Interviewer: The target is an Abi family protein from Bacteroidales, and the sequence in hand may be only one domain of it. Here are the two chains.

Target sequence: MKKTYTIDQQIARLKSNGMAFDDEEKAKEILLDVGYYRLGFYSFPYEIKFPCLEHRDHKLKPGTTFKNVYDLYEFDSRLRRLLLNALDRYRGQYPHKIYYKYIATVY

Starting binder, a minibinder of 85 residues: EDEFLRYLEMKMDKLVEEFRRKHKDDDEAAVLRYFLERLLPTLDRRRRRVLERFGGDFPPSLEKFFEELAKLLSKYIDKADEFEQ

Backbone model:
Amino acid sequence: MKKTYTIDQQIARLKSNGMAFDDEEKAKEILLDVGYYRLGFYSFPYEIKFPCLEHRDHKLKPGTTFKNVYDLYEFDSRLRRLLLNALDRYRGQYPHKIYYKYIATVY
Amino acid sequence: EDEFLRYLEMKMDKLVEEFRRKHKDDDEAAVLRYFLERLLPTLDRRRRRVLERFGGDFPPSLEKFFEELAKLLSKYIDKADEFEQ
């Protein structure tokens, strides 16, 4: 069961794990937009124990910043969008109308 | 379509270059590999949805497109290991 934290509590927990912040107000905006637990997924590569998934203590490598984690989030988002846009472009080229006409009649 | 795959490769090159410019820790290759490898399950999930729409009769040109996308992603995953050297 996940605990609910205020934005200030979220910042404090990230700091206790070793995360540095250049701009806390921007970090609060990002936490509100993206979500604390989703950003935790992107902080995993900066954990001292990475890539170990068992008994995570969430302690971060020295020098880890909130910007590092957000940059990974942005990279992953852009990478996924690029793939999905490629798949949508190809689908538009494919004759789905012919397939729907034939298959829908049978099924 | 070979021209679209070449365009996609150019975009991937730019994304990876930007990542490397911003990322300075010792685990750069491991982090890059971690995120690139996660795209393969996403591609497979999308492939399965398309196959369902075709009732299990997957057109060869579309199947080849998914295969070429998987090869492209695998190429970048392999390249991530090379940067540790």

Every structure and every verdict on binding discussed here comes from computation, and no experiment has checked any of them.

The first step is F4I, in the binder's helix 1. What is the expected affinity change?

Designer: An increase, by the prediction. In the starting design, the binder's F4 packs against A86 and R89 of the target. I4 keeps both and adds the target's Y90, while Y7 of the binder picks up R89. The binder's M12 loses its packing on L79 and L82, so the gain isn't free. My inference is that a smaller, still greasy side chain suits this patch. I4 is now part of the best design so far.

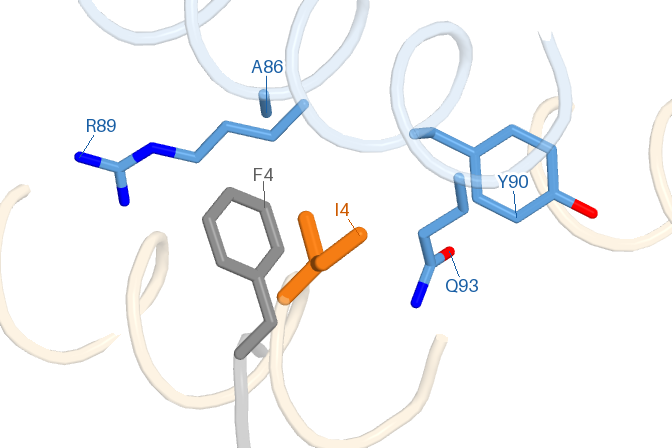
F4I in close-up, with the old side chain in gray, the new one in orange and target residues A86, R89, Y90 and Q93 in blue. The close-ups each come from a single predicted structure, whose polar contacts are dashed; the text follows the consensus of the predictions, so the two can differ.

Interviewer: The next step pairs two edits, E1M at the start of the chain and F58M in the loop before helix 3. Do they improve binding to the target?

Designer: Yes, binding is predicted to improve. E1 does little more than graze the target's Y90 and Q93, whereas M1 packs properly on Y90. That makes sense if a flexible, uncharged side chain suits an aromatic neighbor better than an acid does. Position 58 has no lasting contact with the target before or after. Nearby, the binder's P59 and L62 now pack on Y94, and F65 reaches A86, though Y7 lets go of R89. The edits come together, so the credit can't be divided. Both join the best design so far.

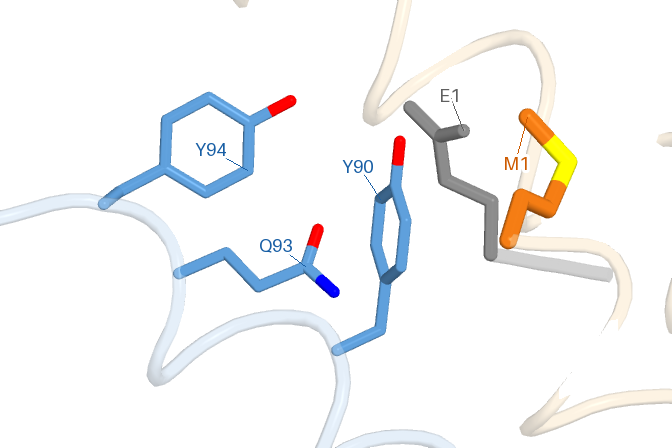
E1M in close-up, with target residues Y90, Q93 and Y94.

Interviewer: Then Y7H in helix 1 with F66W in helix 3. True or false: the pair strengthens binding to the target.

Designer: False; binding is predicted to get weaker. Position 7 makes only slight contact with the target's R89, as tyrosine or as histidine. W66 still packs on L87, just as F66 does. The losses are among the neighbors: the binder's R46 gives up L87 and its salt bridge with D88, and F65 leaves A86. New contacts from I4, L8 and F54 don't make up for that in the prediction. The bulkier tryptophan may be disturbing its surroundings, but neither edit is tested alone. The best design so far keeps Y7 and F66.

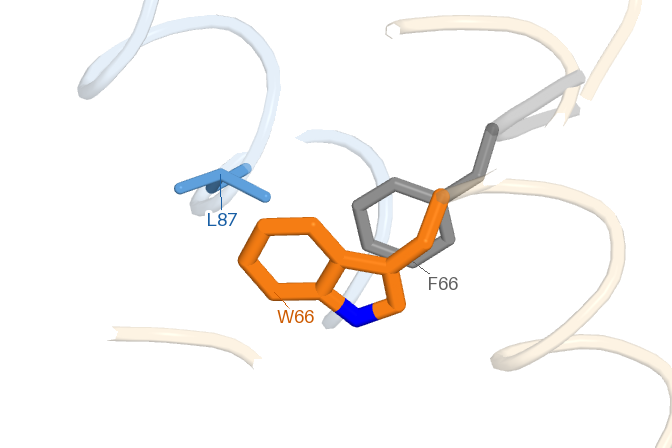
F66W in close-up, with target residue L87.

Interviewer: R46Q, in helix 2. What is the expected affinity change?

Designer: None to speak of. The binder's R46 packs on the target's L87 and forms a salt bridge with D88. Q46 has no charge, so the salt bridge goes, but it still packs on L87 and adds L84. The prediction suggests that the one loss is roughly offset by the other contact. R46 stays.

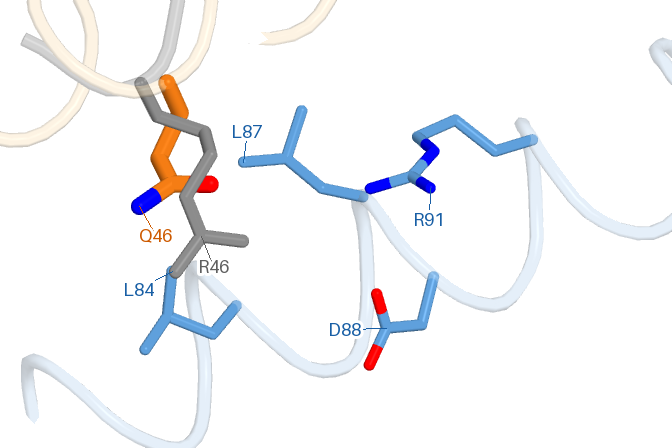
R46Q in close-up, with target residues L84, L87, D88 and R91.

Interviewer: S61A, at the start of helix 3. Does it improve binding to the target?

Designer: No, it's predicted to be roughly neutral. S61 has a hydrogen bond to the target's Y94, and alanine, with no hydroxyl, loses it. The binder's L62 also stops packing on Y94. What survives is the hydrogen bond from the backbone of residue 61 to Y90, which doesn't need the serine side chain. That may be why so little changes. S61 stays.

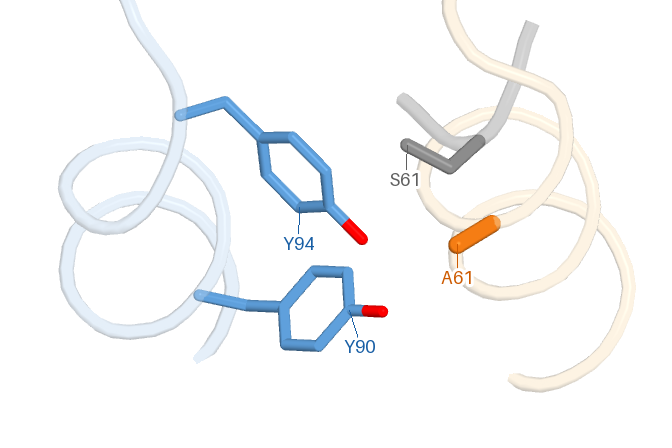
S61A in close-up, with target residues Y90 and Y94.

Interviewer: Three edits at once: F19Y in helix 1, and A30N and F35I in helix 2. True or false: they strengthen binding to the target.

Designer: False; binding is predicted to get much weaker. In the best design so far, the binder's F19 packs on F75, and F35 sits among Y42, P45, L72, F75 and D76, while A30 only brushes F50. With the three edits, the model can't place the binder reliably, so there are no new contacts to compare. F19Y does put a polar hydroxyl on a ring that sits against a greasy one, which is a possible problem, but this step can't say which edit does the damage. None is kept.

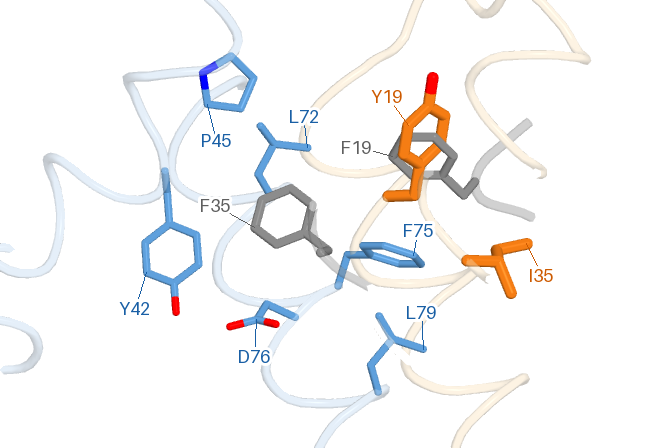
F35I and F19Y, laid onto the earlier design's pose, with target residues Y42, P45, L72, F75, D76 and L79.

Interviewer: P59S in the loop, together with F65L in helix 3. What is the expected affinity change?

Designer: A decrease. The binder's F65 packs on A86, L87 and Y90 of the target; L65 keeps only Y90. P59 rests on Y94, while S59 moves over to Y102. L8 also loses A86, and L39 and R46 each lose a contact. Y7 returns to R89 and S61 gains a hydrogen bond to Y90, but the prediction still comes out worse. Leucine is smaller than phenylalanine and probably covers less of this surface, though the proline edit may share the blame. P59 and F65 stay.

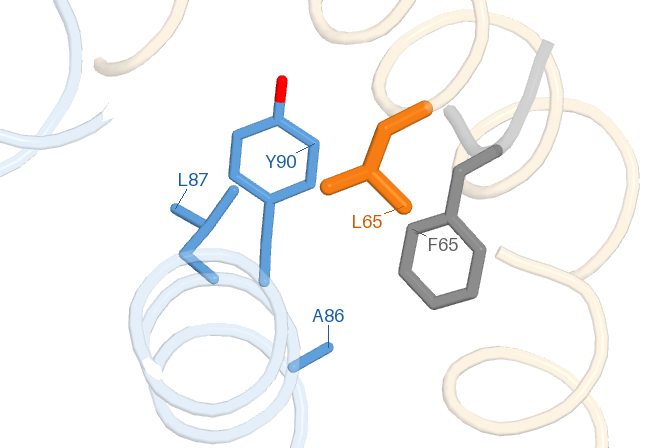
F65L in close-up, with target residues A86, L87 and Y90.

Interviewer: R53E, toward the end of helix 2. Does it improve binding to the target?

Designer: No, the prediction is roughly neutral. R53 has no steady contact with the target. E53 forms a salt bridge with the target's R91, as opposite charges can, and the binder's F54 packs on R91 too. On paper that looks like a gain, yet the predicted binding hardly moves, and the contacts don't explain why. R53 stays.

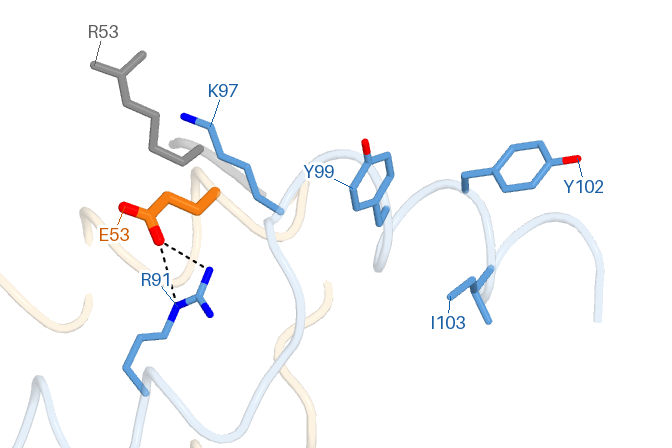
R53E in close-up, with target residues R91, K97, Y99, Y102 and I103.

Interviewer: Y34H and R38D, one turn apart in helix 2. True or false: they strengthen binding to the target.

Designer: False; binding is predicted to be essentially unchanged. H34 keeps the packing of Y34 on F44, P45 and F50 of the target, and adds packing on F41 and a hydrogen bond to F41's backbone. D38 still packs on F41 and gains a salt bridge with R80. So there are more contacts but no predicted benefit, and the contacts don't say why. The best design so far keeps Y34 and R38.

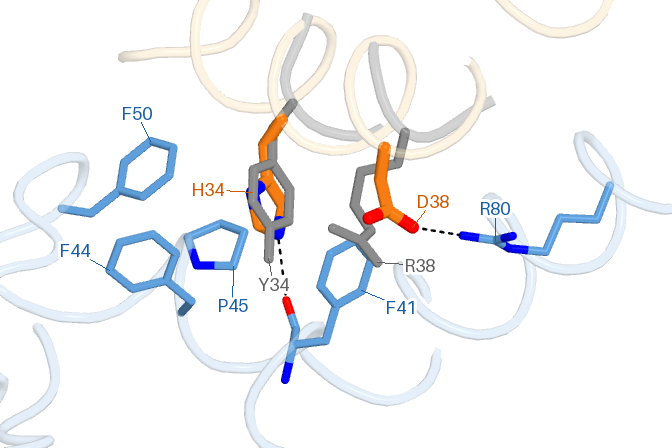
Y34H and R38D in close-up, with target residues F41, F44, P45, F50 and R80.

Interviewer: L8K, in helix 1. What is the expected affinity change?

Designer: A decrease. K8 still packs on L82 and A86 of the target, as L8 does, and its side chain even hydrogen-bonds to the backbone of L82. But around it the binder's M1 loses Y90, and I4 loses both A86 and Y90. M12 regains L79 and L82, which isn't enough in the prediction. The likely reason is that a charged side chain is costly to bury in a greasy patch. L8 stays.

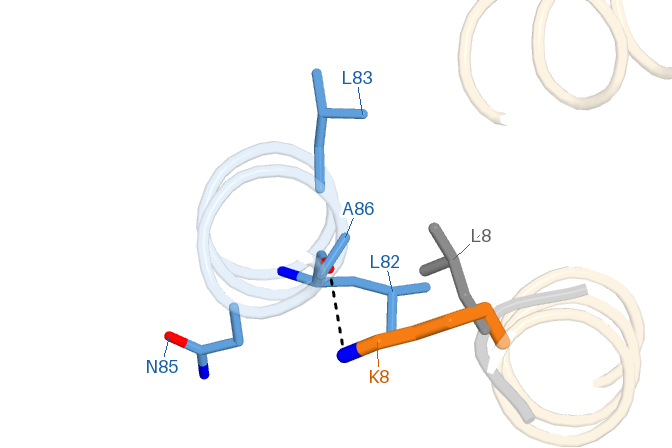
L8K in close-up, with target residues L82, L83, N85 and A86.

Interviewer: Another set of three: L15Y in helix 1, P59F in the loop and F66V in helix 3. Do they improve binding to the target?

Designer: No, they're predicted to make binding much worse. Beforehand, the binder's L15 packs on F75, R78 and L79, P59 on Y94, and F66 on L87. Afterward the model gives no dependable placement, so the new side chains can't be read. One edit adds bulk at a packed position and another removes it, and either might hurt; the step doesn't separate them. All three original residues stay.

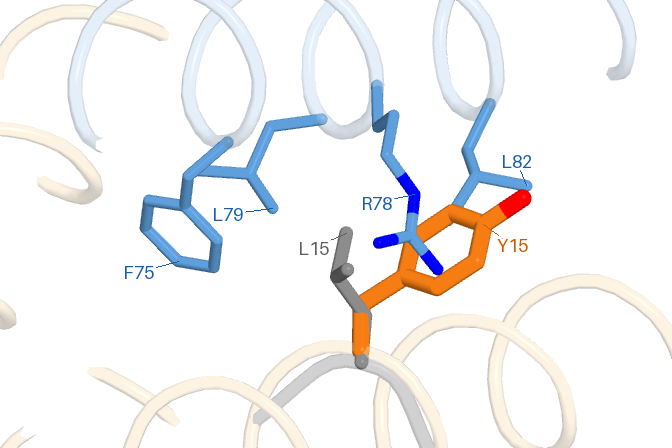
L15Y, laid onto the earlier design's pose, with target residues F75, R78, L79 and L82.

Interviewer: Y34H, F35I and L39R, all in helix 2. True or false: together they strengthen binding to the target.

Designer: True, binding is predicted to improve. H34 holds the same three target residues as Y34: F44, P45 and F50. I35 keeps Y42, L72, F75 and D76, giving up only P45. R39 still packs on L79 and L83 and gains a salt bridge with D76, although it sits close to R80, which has the same charge. Elsewhere, the binder's M12 packs on L79, V16 on F75, and H23 hydrogen-bonds to D71. L36, R46 and L69 each lose a contact. The new salt bridge is a plausible contributor, but the three edits can't be told apart. All three go into the best design so far.

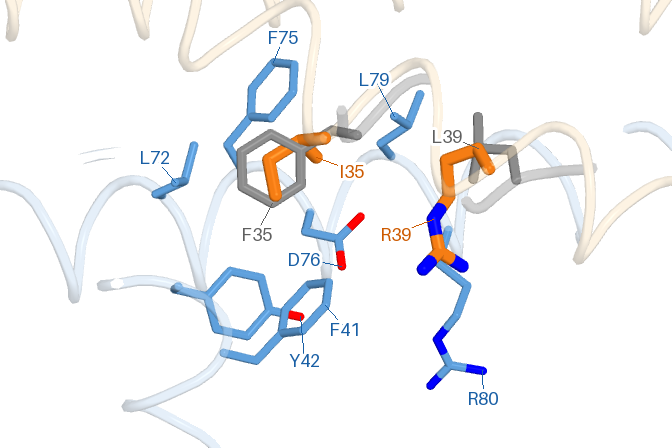
F35I and L39R in close-up, with target residues F41, Y42, L72, F75, D76, L79 and R80.

Interviewer: V31A, also in helix 2. What is the expected affinity change?

Designer: An increase. A31 packs on the same target residues as V31: P45, Y46 and L72. Beyond that, the binder's E28 gains a hydrogen bond to N68, while R53 ends up near the like-charged R91. The smaller side chain may simply fit better in a tight spot. A31 joins the best design so far.

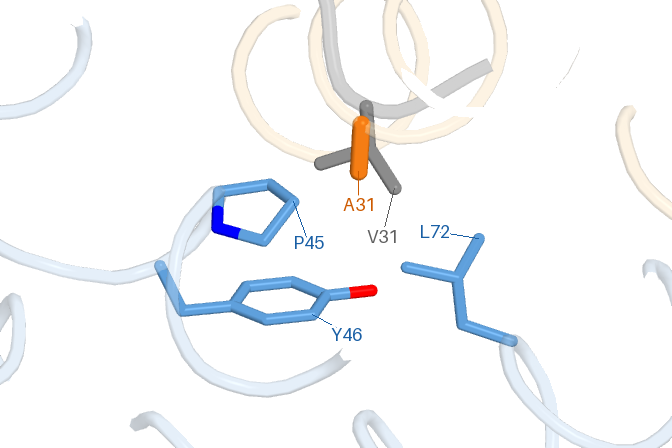
V31A in close-up, with target residues P45, Y46 and L72.

Interviewer: The same position again, with A31Y. Does it improve binding to the target?

Designer: No, it's predicted to make binding much worse. Y31 still packs on P45 and Y46 but loses L72. The binder's H23 loses its hold on D71, and E28 its hydrogen bond to Y46. H34 gains contacts with F41, which don't rescue it. The likeliest reading is that tyrosine is too big here, in keeping with the valine-to-alanine result. A31 stays.

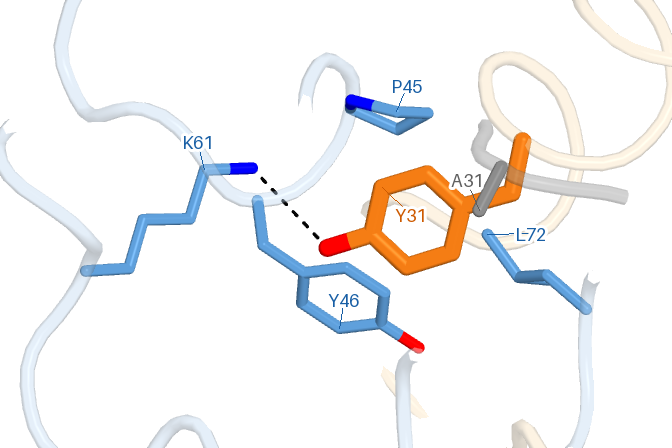
A31Y in close-up, with target residues P45, Y46, K61 and L72.

Interviewer: V16I, in helix 1. True or false: it strengthens binding to the target.

Designer: False; binding is predicted to be essentially unchanged. Both side chains pack on the target's F75, and they are alike in character. The only other difference is that the binder's L73 loses L83. V16 stays.

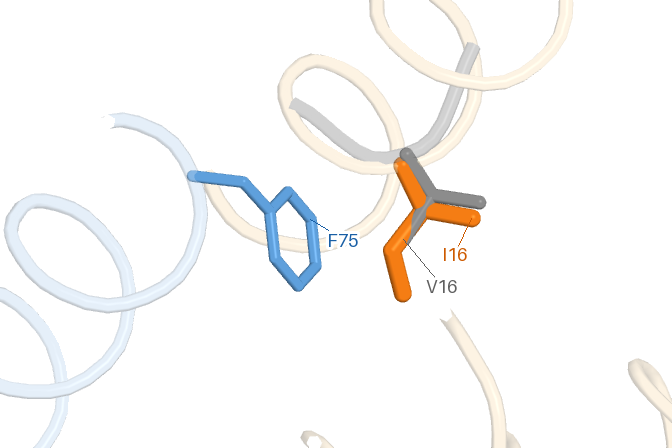
V16I in close-up, with target residue F75.

Interviewer: F19L in helix 1, I35Y in helix 2 and F66V in helix 3, as one step. What is the expected affinity change?

Designer: A large decrease. In the best design so far, F19 packs on L72 and F75 of the target, I35 on Y42, L72, F75 and D76, and F66 on L87. With the edits, the binder again has no pose worth trusting. Changing the size of three packed side chains at once could well upset the fit, but no single edit can be blamed. None is kept.

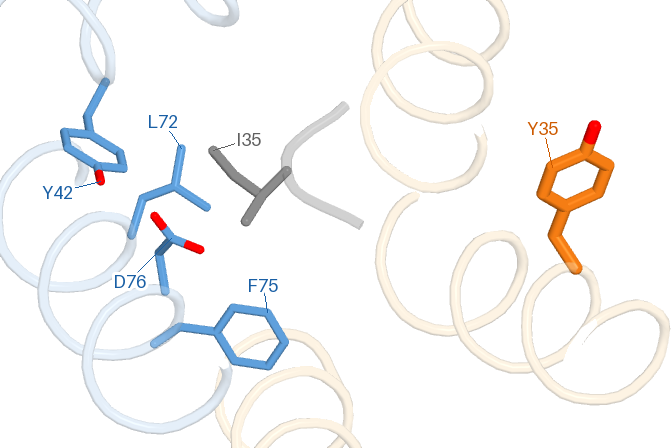
I35Y, laid onto the earlier design's pose, with target residues Y42, L72, F75 and D76.

Interviewer: K11D, in helix 1. Does it improve binding to the target?

Designer: No, the prediction is roughly neutral. K11 and D11 both pack on the target's L82 and nothing else, so even reversing the charge alters little. Position 11 appears tolerant. K11 stays.

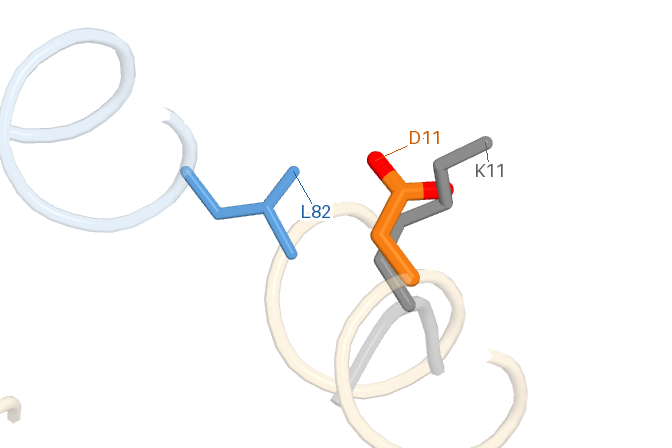
K11D in close-up, with target residue L82.

Interviewer: A30N, by itself this time, in helix 2. True or false: it strengthens binding to the target.

Designer: False; binding is predicted to be essentially unchanged. Neither A30 nor N30 has a steady contact with the target. The binder's K22 is no longer close to the like-charged K67, while S61 loses a hydrogen bond to Y90. A30 stays.

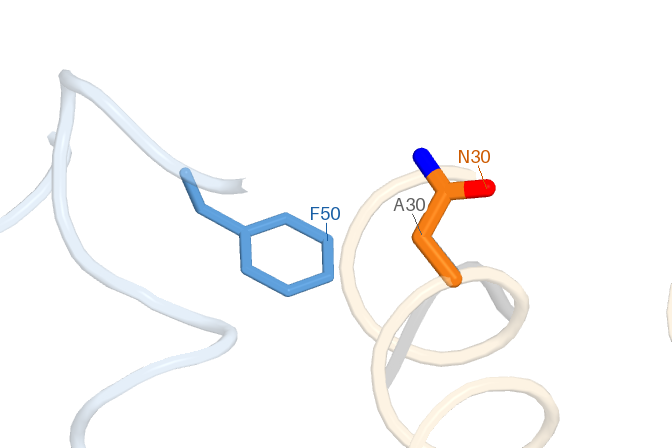
A30N in close-up, with target residue F50.

Interviewer: Where does that leave the best design?

Designer: It's the one reached with V31A. Relative to the start it carries E1M, F4I, V31A, Y34H, F35I, L39R and F58M, and its predicted binding is far better.

Final binder sequence: MDEILRYLEMKMDKLVEEFRRKHKDDDEAAALRHILERRLPTLDRRRRRVLERFGGDMPPSLEKFFEELAKLLSKYIDKADEFEQ

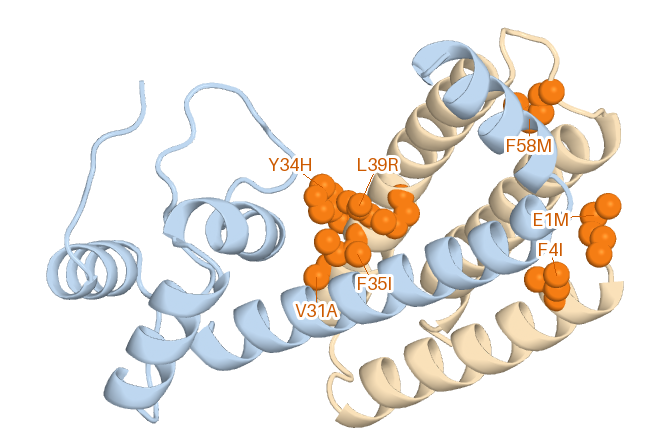
The whole final complex, with the target in pale blue, the binder in pale orange and the side chains that differ from the start shown as orange spheres.

Interviewer: So what does this target want from a binder?

Designer: The predictions favor a greasy core with charges placed around it. In helix 1, the binder's I4, L8, L15 and F19 cover a strip of the target running from L72 and F75 to A86 and Y90. Position 4 favors isoleucine over phenylalanine, and position 8 should stay uncharged. F19 looks worth keeping, since both steps that change it collapse, though always alongside other edits.

In helix 2, position 31 wants a small side chain: alanine beats valine, and tyrosine does great harm. Isoleucine at 35 works alongside H34 and R39, where R39 can pair with the target's D76. In helix 3, F65 and F66 pack around A86, L87 and Y90, and every step that replaces either one does worse, again never in isolation.

Avoid burying charge in the greasy strip or forcing bulk in at position 31. And don't count on an extra salt bridge: R53E gains one and R46Q loses one, and neither shifts the prediction much. Positions 11, 16 and 30 tolerate the single edits tried there, so they're places to adjust other properties rather than to look for stronger binding.